The target is an Abi family protein from Photorhabdus.

Target sequence: MQKLAAEFGARKFSTLSNWVTVLRDVRNKCAHHSRLWNVNLPAPKDIMHLLTVMPLQTNRLYNALVVMNQMIKTLGITSLDFFDTIDDLIQRYPAIQPYLRSAGFAHNWRADPFWH

Starting minibinder: SEEEREEIERLRREVEELLEGVSEERIEELERRLEELAAGPPSGPARASLAREMIEVFEKALRALFQYVALGLLEAAEEAEEEAQ

All structures and outcomes below are model predictions, and none was tested experimentally.

Applied to the starting design, E24->D + E28->R was predicted to favor binding and gave the new running best. In binder helix 2, the shorter D24 kept a hydrogen bond to target N28 and gained a salt bridge with target R24. Binder R28 placed a like charge beside that same arginine, so the aspartate seemed the likelier help, although neither replacement was tried alone.

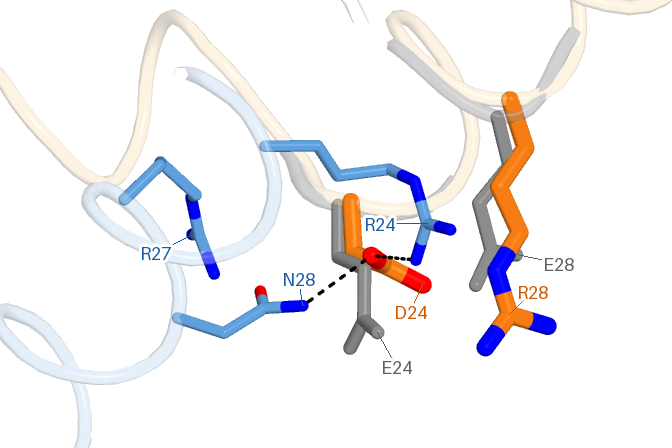
E24->D + E28->R near target R24, R27 and N28, with old side chains gray, new ones orange and target residues blue. Throughout, dashed lines are the polar contacts of just the one model drawn; some don't hold up in repeat predictions, and the text doesn't count them.

E4->T + F66->L + A76->K made little difference to predicted binding, and the running best stayed. Binder T4 preserved a hydrogen bond to target Y93. In helix 3, the leucine still lay against target L80, F82 and T85, though no longer D81, and the lysine met target W37 and Y99 as alanine had.

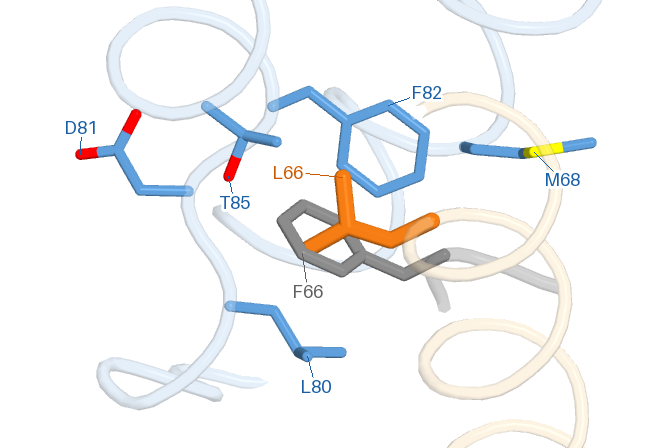
F66->L near target L80, D81, F82 and T85.

With I55->R + G72->K + A76->K in place, the binder was expected to bind better, and this variant became the running best. Binder R55 traded hydrophobic contact with target F8 for a salt bridge with target E7. Farther along helix 3, K72 reached target L36 and K76 added target I96, a reminder that lysine's long carbon chain can pack against nonpolar groups. Since A76->K had also appeared in a tie, the gain probably depended on its companions.

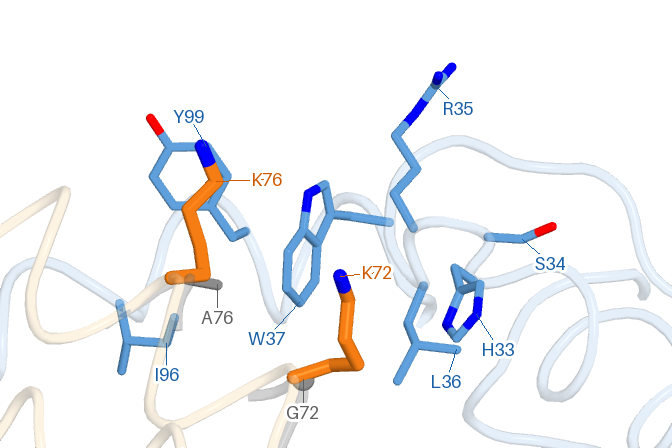
A76->K + G72->K near target L36, W37, I96 and Y99.

L34->I + A38->V + F58->W + E81->I versus the running best gave a large predicted advantage to the running best. The variant could not be placed reliably on the target. Binder L34 and A38 had rested on target F13, F58 on target V20 and L23, and E81 on target Y93. Beta-branched residues suit helices poorly and tryptophan might have crowded its site, but no contacts were available to check either idea.

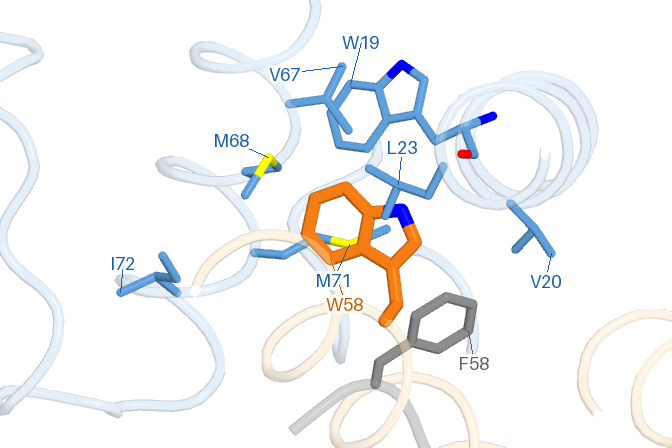
F58->W, laid onto the earlier design's pose, near target V20, L23, M68 and M71.

As for L19->K + Y68->L + K76->H + A77->K, modelled binding got far worse, and no dependable complex emerged. Leucine could not supply the hydrogen bond from binder Y68 to the backbone of target S34. The lysines also put charge where binder L19 had touched target C30 and binder A77 had touched target Y93 and I96. Any of these could have contributed.

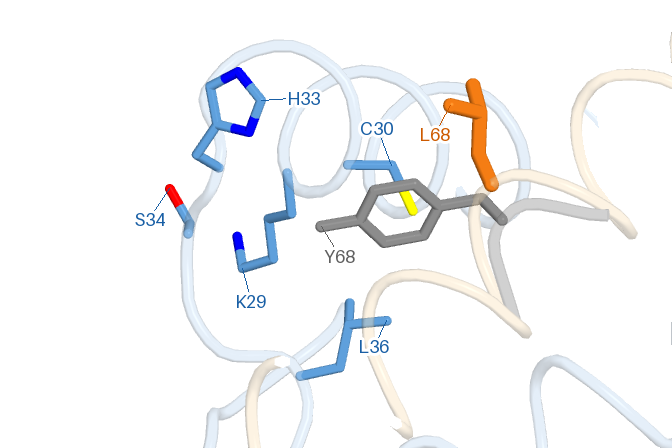
Y68->L near target C30, H33, S34 and L36.

Checked computationally, F58->I + Y68->N + K72->Y looked like a wash and was not kept. Binder N68 lost the tyrosine's contacts with target H33, S34 and L36, while Y72 spread over target R35, L36 and W37 and hydrogen-bonded to the L36 backbone. Binder I58 exchanged target V20 for F8. Gains and losses may have cancelled.

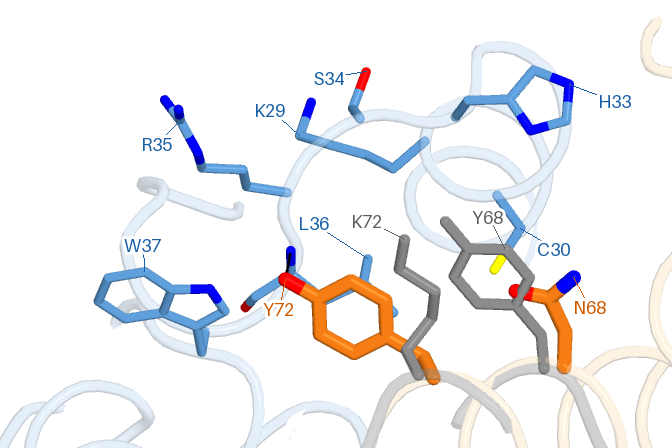
K72->Y + Y68->N near target C30, R35, L36 and W37.

Applied to the running best, D24->R + F66->Y + K72->F + K76->Q was predicted to disfavor binding strongly. Binder position 24 lost its salt bridge to target R24 and its hydrogen bond to N28, and Q76 gave up target I96 and Y99. New hydrogen bonds from binder Y66 and Q76, and wider packing by F72 around target H33, apparently could not compensate.

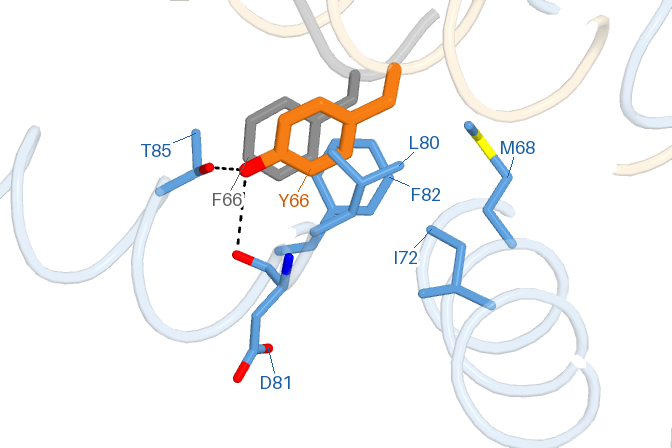
F66->Y near target L80, D81, F82 and T85.

F66->Y + L74->M + E78->Q made predicted binding worse. Binder Y66 again hydrogen-bonded to target T85 and the D81 backbone, while M74 lost target Y93 and Q78 picked it up. Burying a hydroxyl means stripping away water, so its new bonds may have earned little, though the loss at position 74 could equally explain the result.

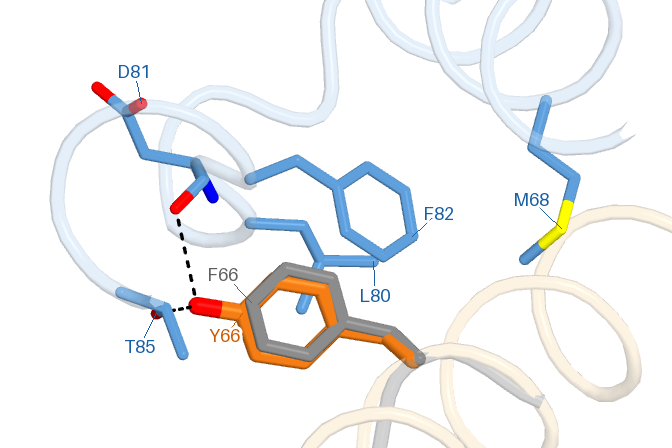
F66->Y beside target M68, L80, D81, F82 and T85.

With E4->Q + E16->P + I27->Y + R28->E in place, the binder was expected to bind about the same, so the running best stood. Binder E28 turned a like-charge pairing with target R24 into a salt bridge, and Y27 added target L23. Perhaps offsetting this, Q4 lost the hydrogen bond to target Y93, and binder D24 and E31 lost some packing. The proline made no lasting target contact.

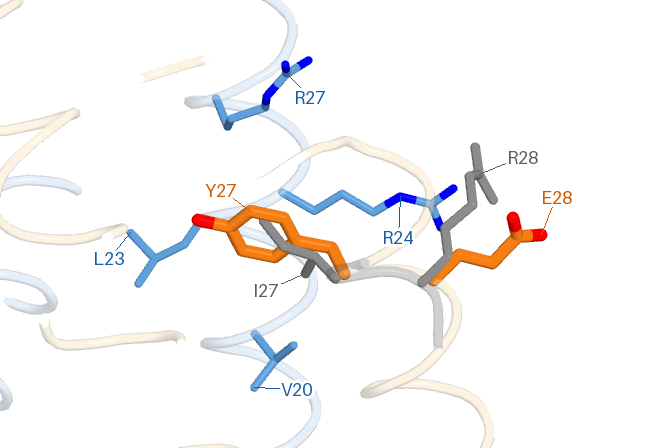
I27->Y + R28->E near target L23, R24 and R27.

Between M54->Y + F66->I and the running best, the computed advantage lay heavily with the running best. Binder Y54 retained target F8 but lost L16, which the flexible methionine had reached. Binder I66 met the same residues as the tolerated leucine, yet nearby V69 lost target L65 and F82. Either the rigid ring or the beta branch may have disturbed the seating of helix 3.

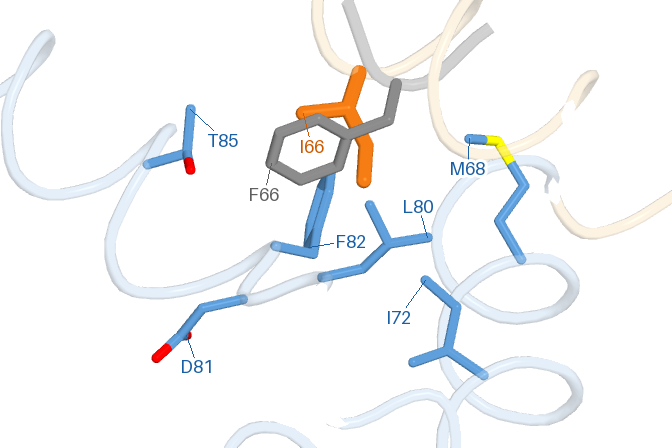
F66->I near target L80, F82 and T85.

When it came to E4->T + F66->S, predicted binding stayed about where it was, and the variant was set aside. Binder T4 again kept the hydrogen bond to target Y93, while the small S66 touched only target F82. A salt bridge appeared between binder E7 and target R92, but the contacts did not clearly explain why so much lost packing was tolerated.

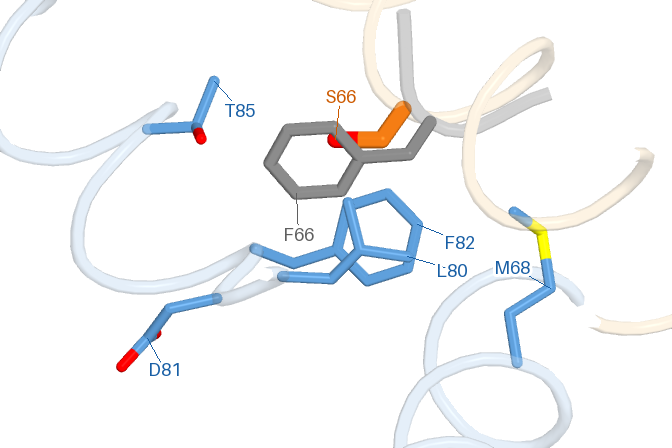
F66->S near target L80, F82 and T85.

In the model, L19->E + A51->T + R63->P + Y68->H looked like a large downgrade. Binder position 19 lost target C30 and its backbone hydrogen bond to target R27. Binder P63 and H68 gave up hydrogen bonds to target S79 and S34, respectively, and proline probably strained helix 3. New packing of binder T51 against target L4 and E7 did not rescue the variant.

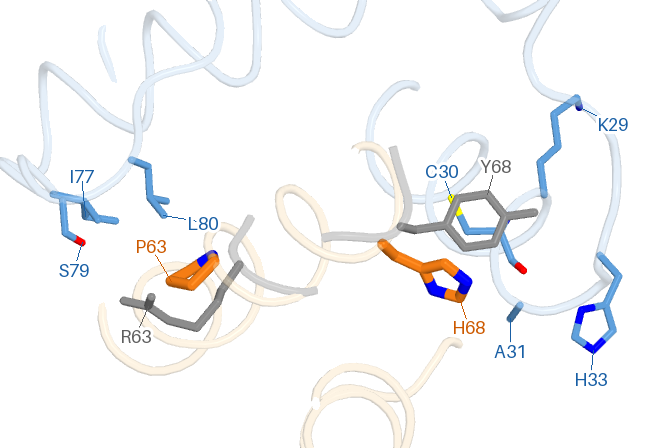
Y68->H + R63->P near target C30, H33, S79 and L80.

Introduced into the running best, E4->W + L34->I + K76->M sharply disfavored modelled binding. Binder W4 lay against target Y93 without the former hydrogen bond, I34 still met target F13, and M76 added target L100. These modest shifts did not explain so large a drop, although L34->I had also featured in an earlier steep loss.

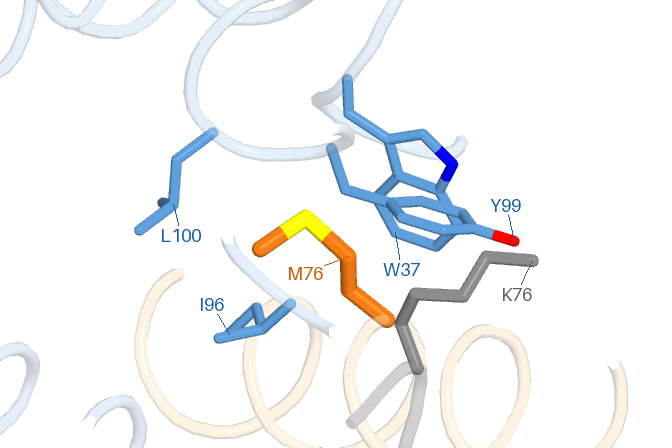
K76->M near target W37, I96, Y99 and L100.

F66->H + K76->A left predicted binding essentially unchanged and was not carried forward. Binder H66 made the same hydrogen bonds to target D81 and T85 as tyrosine had, again with no net gain. Binder A76 lost target I96 but kept W37 and Y99, further suggesting that the lysine was dispensable.

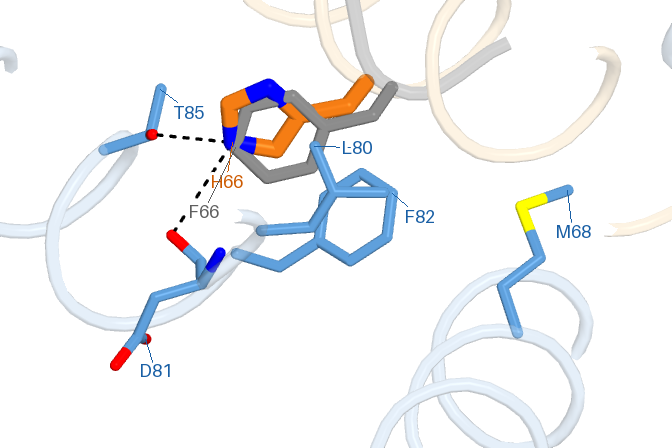
F66->H near target L80, D81, F82 and T85.

With R28->K + E31->L + E59->D + F66->K in place, the binder was expected to bind far worse, and its position on the target was uncertain. Leucine could not reproduce the bonds from binder E31 to target T21 and R24, and K66 put charge at a position that had faced target L80 and F82. Both were plausible causes, but neither was isolated.

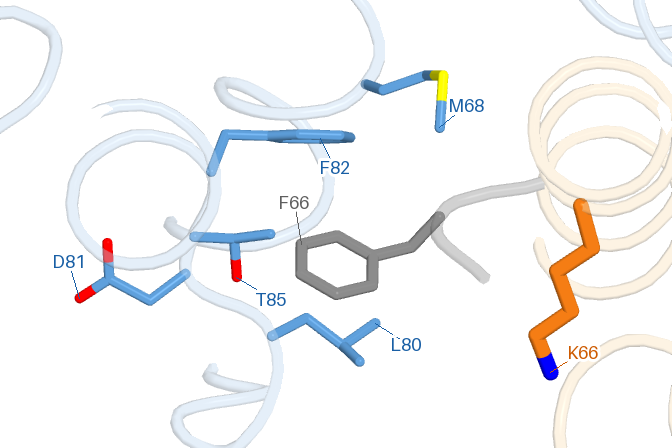
F66->K, laid onto the earlier design's pose, near target L80, D81 and F82.

Set against the running best, L74->S + K76->W was at a large predicted disadvantage. Binder S74 lost target Y93 and only grazed L89, while W76 exchanged target I96 for L100, which binder L73 no longer reached. Both variants that replaced L74 fared worse, suggesting that this leucine's fit mattered.

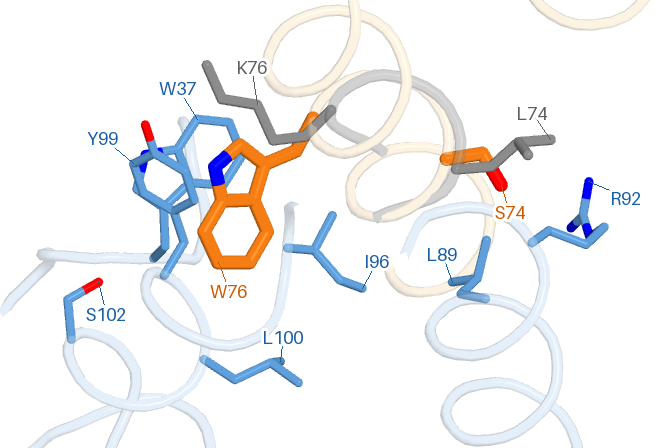
K76->W + L74->S near target W37, L89, Y99 and L100.

Turning to F58->M + A61->F + L62->A + A80->L, computed binding got better, and the variant became the running best. Binder A61 had made no stable contact, whereas F61 reached target L23, V26, R27 and M68. Binder M58 added target M68 and M71 as the smaller A62 withdrew from M71 and I72, and binder L80 kept target A95 but lost Y99. Redistributing bulk along helix 3 probably filled this hydrophobic surface better, though no single replacement could be credited.

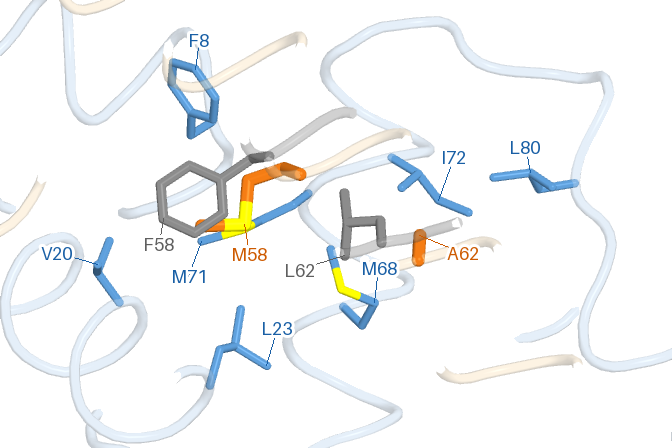
F58->M + L62->A near target V20, L23, M68, M71 and I72.

That variant was the overall best, predicted to bind far better than the start and with a confidently modelled interface. It carried E24->D + E28->R + I55->R + F58->M + A61->F + L62->A + G72->K + A76->K + A80->L.

Final sequence: SEEEREEIERLRREVEELLEGVSDERIRELERRLEELAAGPPSGPARASLAREMREVMEKFARALFQYVALKLLEKAEELEEEAQ

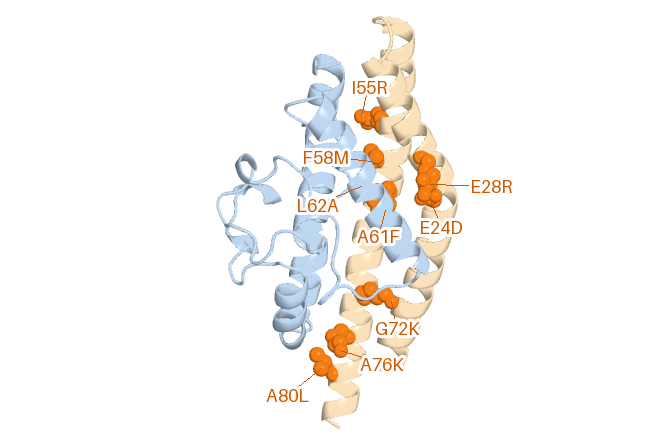
The final complex, with the target pale blue, the binder pale orange and side chains that differ from the start as orange spheres.

For this target, the predictions favored a hydrophobic face on binder helix 3: flexible M54 and M58, aromatic F61 and small A62 against the target surface around F8, L23 and M68, followed by aliphatic L65, V69, L73 and L74. They also favored acidic D24 and E31 beside target R24, leucines at binder positions 19 and 34, and long basic side chains at 55 and 72.

Because replacements always came in groups, these preferences remained inferences. Binder position 66 tolerated leucine, serine or histidine, with no variant there beating phenylalanine, and position 76 accepted lysine or alanine. The predictions argued against charge at binder position 19, removing the acids at 24 and 31, isoleucine at 34, replacing L74, and proline within helix 3.